Student: The target is a DUF1653 domain-containing protein from Bacillota, with this sequence: MGNTIEKIESVAKMLNGRHMPKPYEVYKHFKGNLYVVLNVARHTETNELLVVYAATKEMQRIYARPLEMFMSEVDHEKYPDVKQTYRFENMMEV

The starting design is a 66-residue minibinder: SNIPSYEEKLDVLKELSESMDEHESKISDLKKQGLTEENKAKISRHQTHYEILARRYDLLVRKMAQ

Modelled complex:
Amino acid sequence: MGNTIEKIESVAKMLNGRHMPKPYEVYKHFKGNLYVVLNVARHTETNELLVVYAATKEMQRIYARPLEMFMSEVDHEKYPDVKQTYRFENMMEV
Amino acid sequence: SNIPSYEEKLDVLKELSESMDEHESKISDLKKQGLTEENKAKISRHQTHYEILARRYDLLVRKMAQ
């Protein structure tokens, strides 16, 4: 049986103070495109959490990205003019 | 910190509405072509996508009204 506390702590680090993406939340990618979260899936072979999402402008384009990568910060060395902190930012926050 | 502004939320609503309008337009075009089984399936997919976007549109409007 895996260490449940380590798994919880690992996910919390990936979230970096933000909540788990929820179905139907809208996120803005730092390049400007909008995406709708469809769900968060568990990859049965790797046990990774994957955020499954679709482009709002073309909803048949469905993507899956590891939670860590979805929640990660913009590489500001590569993109120094981007003001957005996270690669995907939740547009539903109040 | 990363909470979008009122203006940014209005931009999101505009983009959602534009995407919803595109789905409605494609449904209308498909109906004009005739209701083959292939076109009925495409209409159903566009309707599903429209409904997903509309739900998010409505939720964002509700959150902005708080």

How does it sit on the target?

Tutor: The structures and outcomes here are all computed, not measured. The binder's opening loop lies against target Met91, Glu93 and Val94. Its first helix runs past target Leu34 and Thr56, and its second covers target Tyr24, Val26, Met59 and Met92.

Student: Round 1 is His49→Tyr, in the binder's second helix, where histidine rests on target Met59 and Gln60. Is predicted binding better, worse or the same?

Tutor: Far better, so this becomes the running best. Tyrosine keeps the same partners. Elsewhere, binder Leu16 reaches target Leu34, binder Glu18 forms a salt bridge with target Lys57, and binder Ser19 shifts its hydrogen bond on target Thr56. The binder may settle better overall, since the local contacts don't explain the gain.

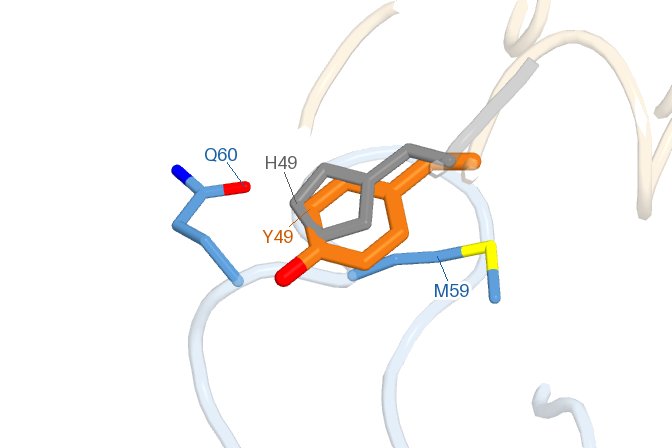
His49→Tyr beside target Met59 and Gln60, with the old side chain gray, the new one orange and target residues blue. These views use one predicted model apiece and draw its polar contacts as dashes; only those that persist from model to model count as bonds in the text.

Student: Round 2 is Lys26→Glu + Leu53→Met. The first-helix lysine grazes target Lys57, Glu58 and Gln60, and the second-helix leucine sits against target Thr56 and Met59. Is the pair harmful or helpful?

Tutor: Very harmful, by prediction. The binder can no longer be placed reliably, so there are no new contacts to read. A poorer fit or the charge reversal could be responsible.

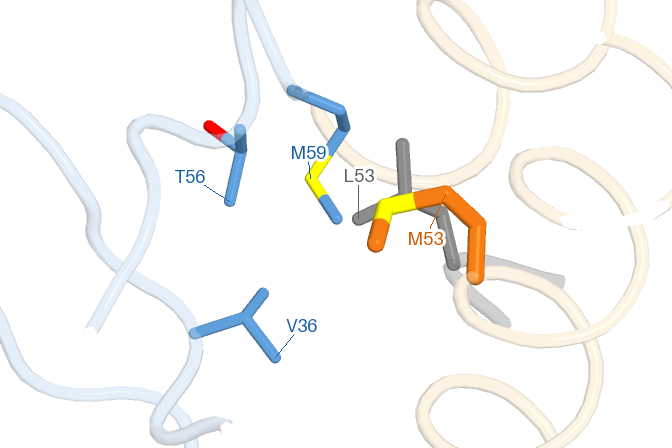
Leu53→Met with target Val36, Thr56 and Met59.

Student: Round 3 is Ser1→Asn + Arg56→Ala. The serine has no lasting contact, while the second-helix arginine lies on target Tyr24 and Val26. Does this sacrifice binding strength?

Tutor: No, predicted strength improves greatly, and both substitutions carry forward. Binder Asn1 stays free, and Ala56 touches target Tyr24. Binder Val12 gains target Val26, and binder Glu15 gains target Thr56 and Lys57, although round 1's added contacts disappear. A small side chain plausibly fits this largely nonpolar strand surface better, but its effect isn't isolated.

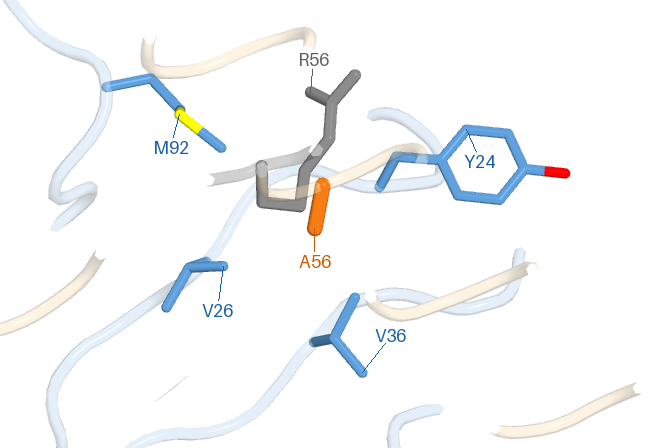
Arg56→Ala with target Tyr24, Val26, Val36 and Met92.

Student: Round 4 is Tyr49→Gln + Lys63→Phe. The tyrosine contacts target Met59 and Gln60, and the lysine, late in the second helix, brushes target Met92 and Val94. Better, worse or the same as the running best?

Tutor: Worse, as modelled. Glutamine loses target Gln60. Phenylalanine lies against target Met92, Glu93 and Val94, while the binder's opening loop loses contacts with target Tyr86 and Glu93. Perhaps the ring crowds that loop.

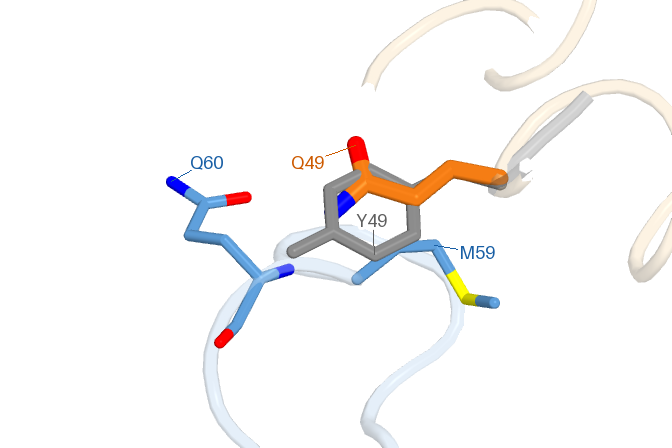
Tyr49→Gln with target Met59 and Gln60.

Student: Round 5 is Pro4→Tyr + Glu22→Arg. The loop proline rests on target Met91 and Glu93, and the first-helix glutamate skims target Lys57. Harmful or helpful?

Tutor: Neither; the prediction is roughly neutral. Tyrosine touches target Lys28 and Met91 and hydrogen-bonds to target Gln84 and Glu89, while arginine bonds to the backbone of target Lys57. These bonds may only repay the cost of displacing water.

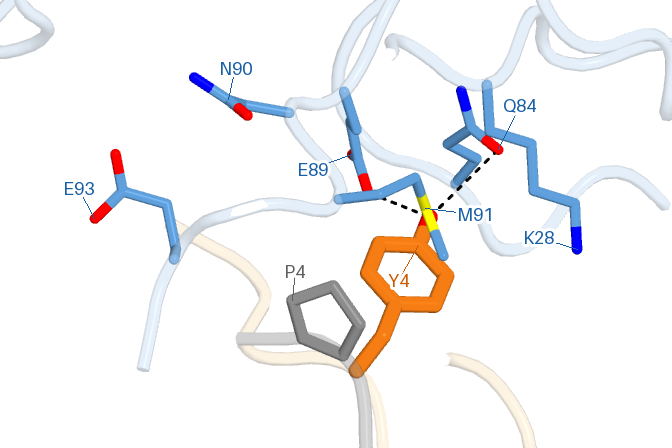
Pro4→Tyr with target Lys28, Gln84, Glu89, Met91 and Glu93.

Student: Round 6 is Glu8→Asp + Tyr49→Arg. The first-helix glutamate just reaches target Met91, and the tyrosine meets target Met59 and Gln60. Is strength sacrificed?

Tutor: No, predicted strength is preserved. Both keep their partners, with arginine's long stem probably standing in for the ring.

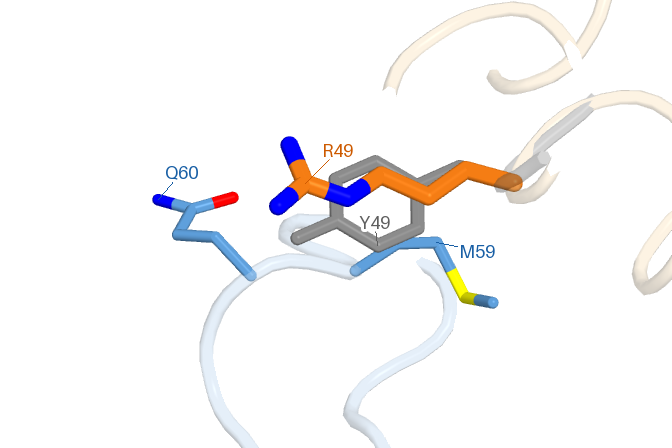
Tyr49→Arg with target Met59 and Gln60.

Student: Round 7 is His23→Ile + Ala56→Ile. The first-helix histidine grazes target Met59, and the alanine touches target Tyr24. Better, worse or the same?

Tutor: Predicted binding is worse. Binder Ile23 has no stable partner. Binder Ile56 reaches target Tyr24, Val26, Val36 and Met92, but binder Val12 and Glu15 lose the contacts they gained in round 3. The added bulk may prop the first helix away.

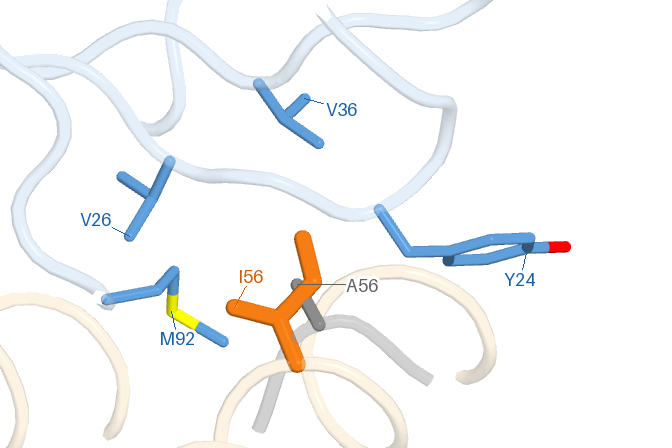
Ala56→Ile with target Tyr24, Val26, Val36 and Met92.

Student: Round 8 is Glu15→Asp. This first-helix glutamate lies against target Leu34 and Lys57 and hydrogen-bonds to target Thr56. Does shortening it harm or help?

Tutor: Neither, in the model. Aspartate keeps those contacts and adds a salt bridge to target Lys57, which may be too exposed to count for much.

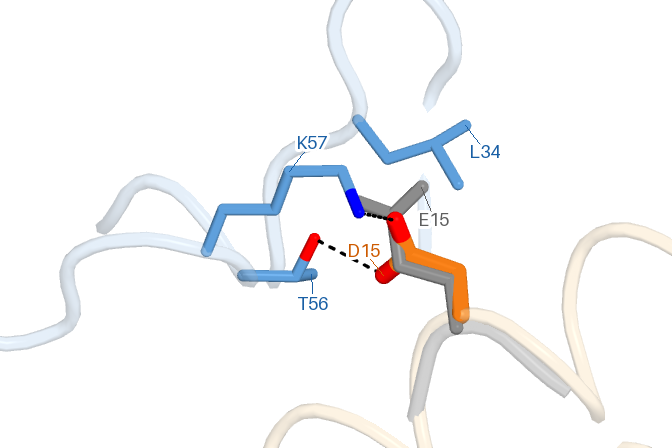
Glu15→Asp with target Leu34, Thr56 and Lys57.

Student: Round 9 is Lys63→Arg, where lysine lightly touches target Met92 and Val94. Does it cost strength?

Tutor: No, strength is expected to hold. Arginine rests more fully on both, but this edge of the interface seems to offer little.

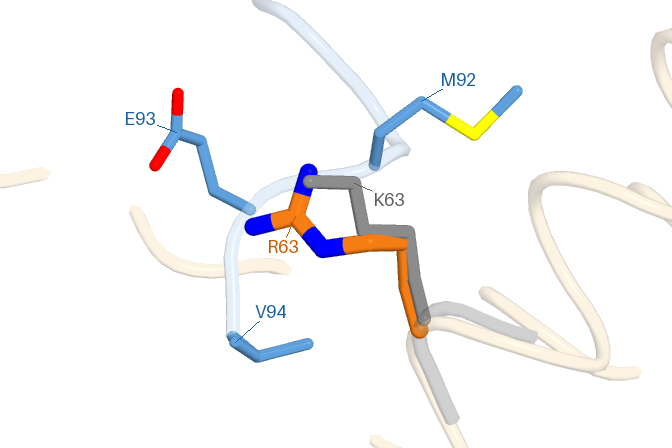
Lys63→Arg with target Met92, Glu93 and Val94.

Student: Round 10 is Tyr49→Phe + Arg55→Val. The tyrosine sits on target Met59 and Gln60, and the second-helix arginine leans on target Tyr24 and hydrogen-bonds to it. Better, worse or the same?

Tutor: About the same, by prediction. Phenylalanine keeps both partners, and valine touches target Tyr24 without the bond. Neither the hydroxyl nor that bond appears necessary.

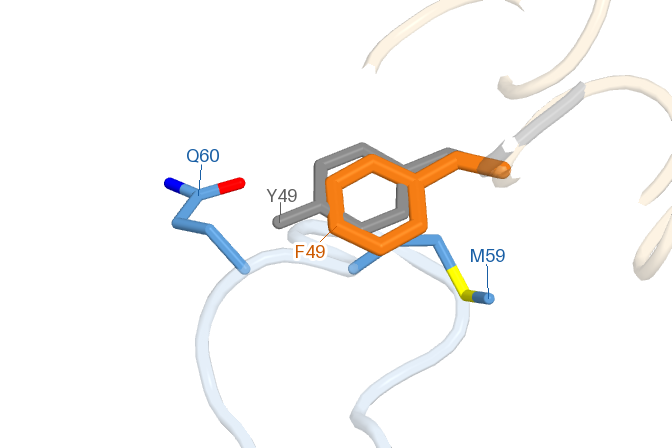
Tyr49→Phe with target Met59 and Gln60.

Student: Round 11 is Tyr49→Ala + Arg55→Lys, starting from those same contacts. Harmful or helpful?

Tutor: Roughly neutral, as computed. Alanine retains only target Met59, and lysine lies on target Tyr24 without a hydrogen bond. The contact with target Gln60 looks dispensable.

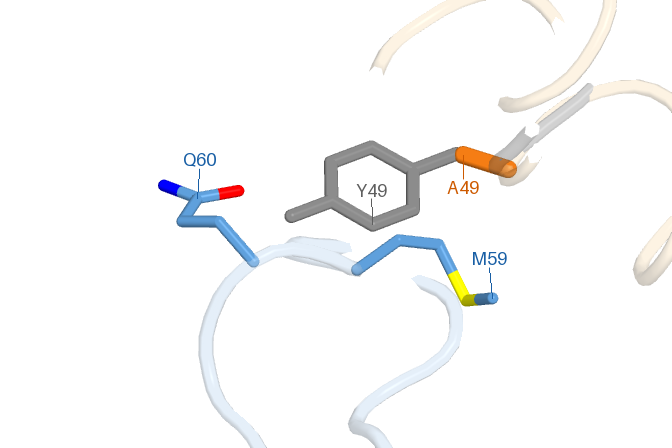
Tyr49→Ala with target Met59 and Gln60.

Student: Round 12 is Arg55→Lys alone, replacing the arginine bonded to target Tyr24. Does it sacrifice strength?

Tutor: No, modelled strength is preserved. Lysine keeps the contact and drops the bond, again suggesting that the bond adds little.

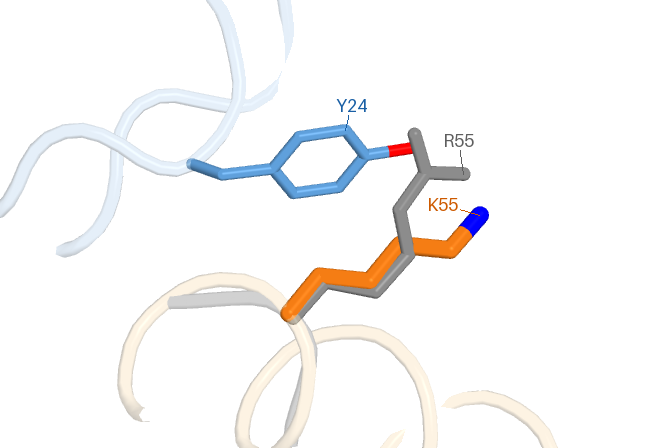
Arg55→Lys with target Tyr24.

Student: Round 13 is Arg55→Gly, removing that side chain from beside target Tyr24. Better, worse or the same?

Tutor: Much the same in the prediction. Glycine hardly reaches target Tyr24, and binder Ile52 loses touch with it too. Even the packing at binder position 55 seems optional.

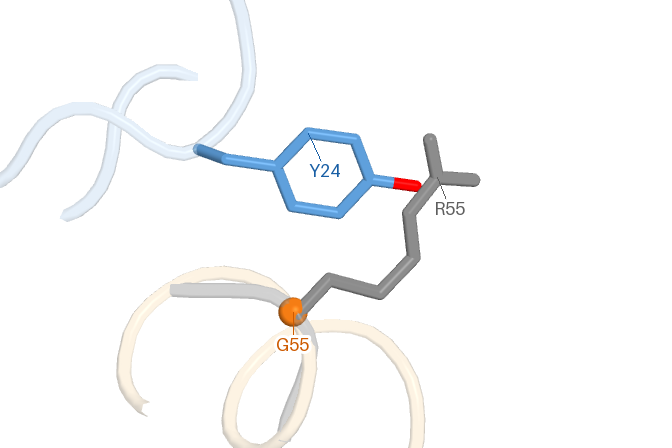
Arg55→Gly with target Tyr24.

Student: Round 14 is Glu15→Ser + Tyr49→Gln. The glutamate engages target Leu34, Thr56 and Lys57, and the tyrosine meets target Met59 and Gln60. Harmful or helpful to the complex?

Tutor: Neither, as predicted. Serine loses the hydrogen bond and only skims target Leu34 and Lys57, while glutamine keeps target Met59. Glutamine's tolerance here points toward Lys63→Phe as round 4's problem, without proving it.

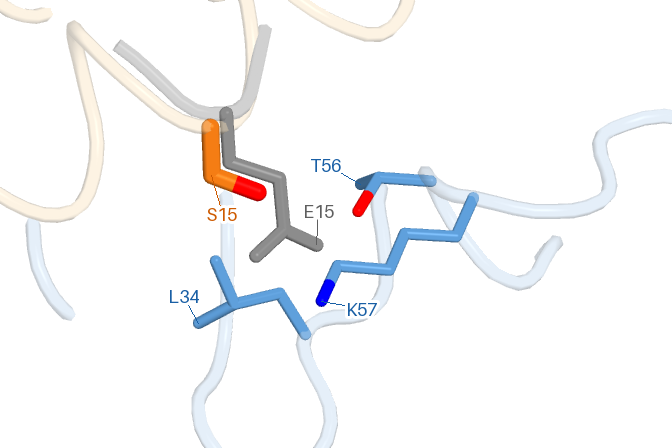
Glu15→Ser with target Leu34, Thr56 and Lys57.

Student: Round 15 is Arg55→Glu, reversing the charge against target Tyr24. Is strength lost?

Tutor: No, computed strength holds. Glutamate touches that tyrosine without a hydrogen bond, and charge presumably matters little beside a neutral partner.

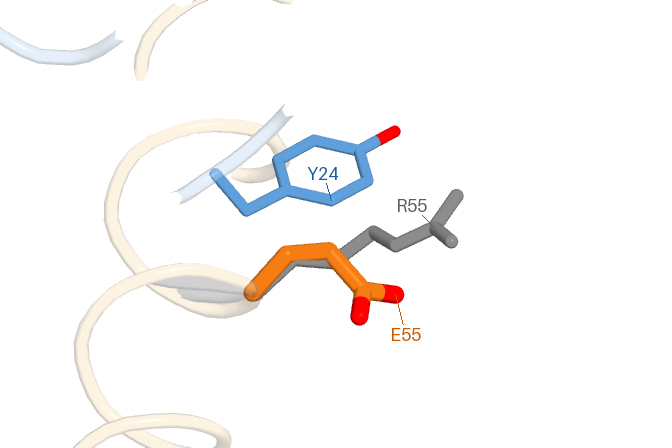
Arg55→Glu with target Tyr24.

Student: Round 16 is Pro4→Asn + Ala56→Arg. The proline lies on target Met91 and Glu93, the alanine on target Tyr24. Better, worse or the same?

Tutor: Far worse, the model predicts. Asparagine finds no steady partner, and binder Asn2 and Ile3 lose contacts too. Arginine touches target Tyr24 and Val26. A loosened loop and the restored bulk may both contribute.

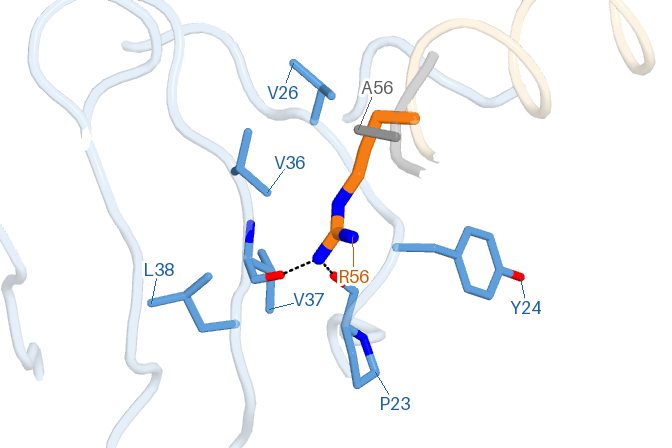
Ala56→Arg with target Tyr24, Val26, Val36 and their neighbours.

Student: Round 17 is Asn2→His + His23→Tyr. The loop asparagine rests on target Tyr86 and Glu89, and the histidine brushes target Met59. Harmful or helpful?

Tutor: Predicted to be roughly neutral. Binder His2 only grazes target Glu89 and Glu93, while binder Tyr23 sits against target Met59 and hydrogen-bonds to its backbone. A loss and a gain may cancel, or both may be minor.

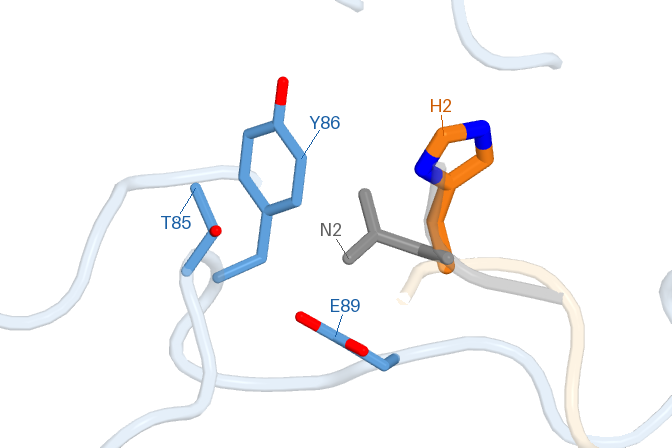
Asn2→His with target Thr85, Tyr86 and Glu89.

Student: Round 18 is Val12→Phe + Ile52→Met. The first-helix valine nestles among target Val26, Leu34 and Met91, and the second-helix isoleucine among target Tyr24, Val36, Leu38 and Met59. Does this sacrifice strength?

Tutor: Yes, predicted strength falls sharply. Phenylalanine loses target Val26, and methionine loses target Val36 and Leu38. Both replacements are hydrophobic, so shape probably matters, though either could be to blame.

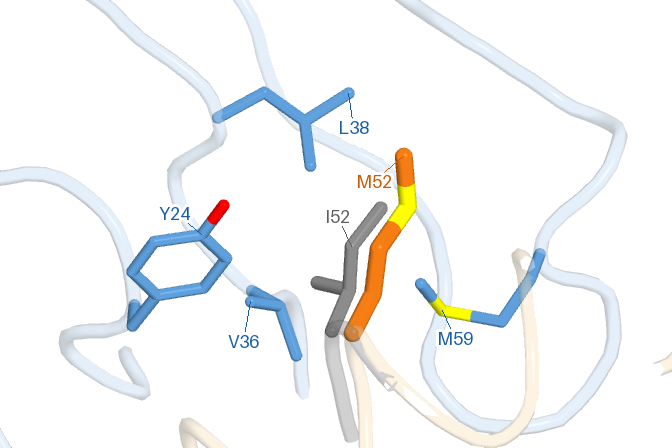
Ile52→Met with target Tyr24, Val36, Leu38 and Met59.

Student: Round 19 is Tyr49→Ala alone, taking the ring away from target Met59 and Gln60. Better, worse or the same?

Tutor: About the same, as modelled. Alanine keeps target Met59. Despite round 1, the ring seems unnecessary in this background. Perhaps removing histidine was what mattered, or round 3 made the ring redundant.

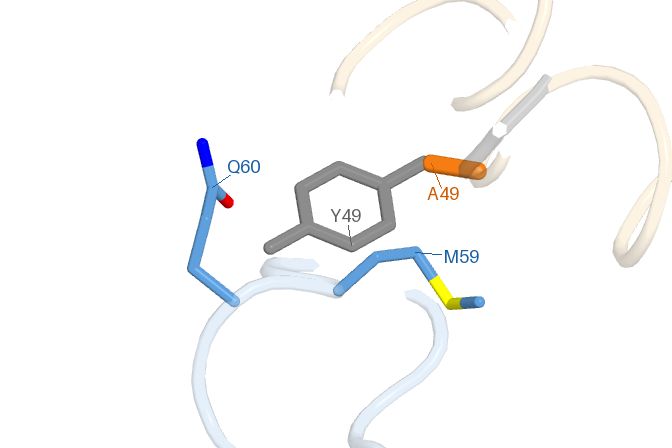
Tyr49→Ala with target Met59 and Gln60.

Student: Which design is best overall?

Tutor: The one from round 3, carrying Ser1→Asn + His49→Tyr + Arg56→Ala. It is predicted to bind far better than the start, with a confidently modelled interface: NNIPSYEEKLDVLKELSESMDEHESKISDLKKQGLTEENKAKISRHQTYYEILARAYDLLVRKMAQ

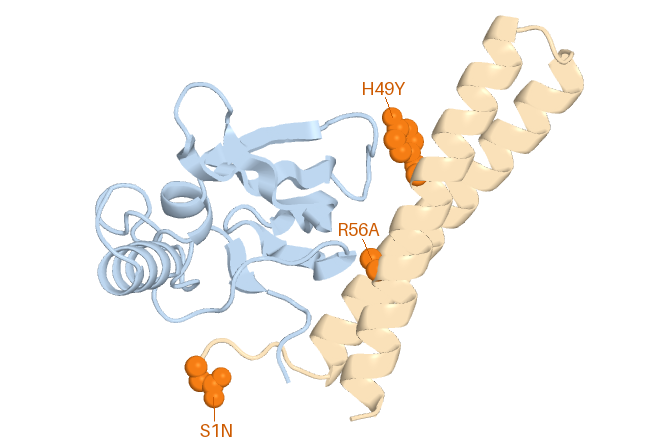
The whole final complex, with the target pale blue, the binder pale orange and side chains that differ from the start as orange spheres.

Student: So what does this target want from a binder?

Tutor: The predictions favor closely fitting nonpolar side chains over target Tyr24, Val26, Leu34, Val36, Leu38 and Met59. On the binder, that means branched Val12, Ile52 and Leu53, with a small residue such as alanine at 56. They also favor keeping the opening loop against the target's tail, with proline or possibly tyrosine at binder position 4. These preferences are inferred from paired substitutions.

Binder position 55 accepts varied sizes and charges, position 49 accepts several replacements for histidine, and position 15 tolerates shorter polar residues. Extra hydrogen bonds and salt bridges around the rim bring no clear predicted gain by themselves.

The predictions argue against bulk at binder position 56 and against reshaping 12, 52 or 53. They also counsel caution with Asn4, Ile23, Glu26 and Phe63 in the binder, each seen only in a pair that fares worse.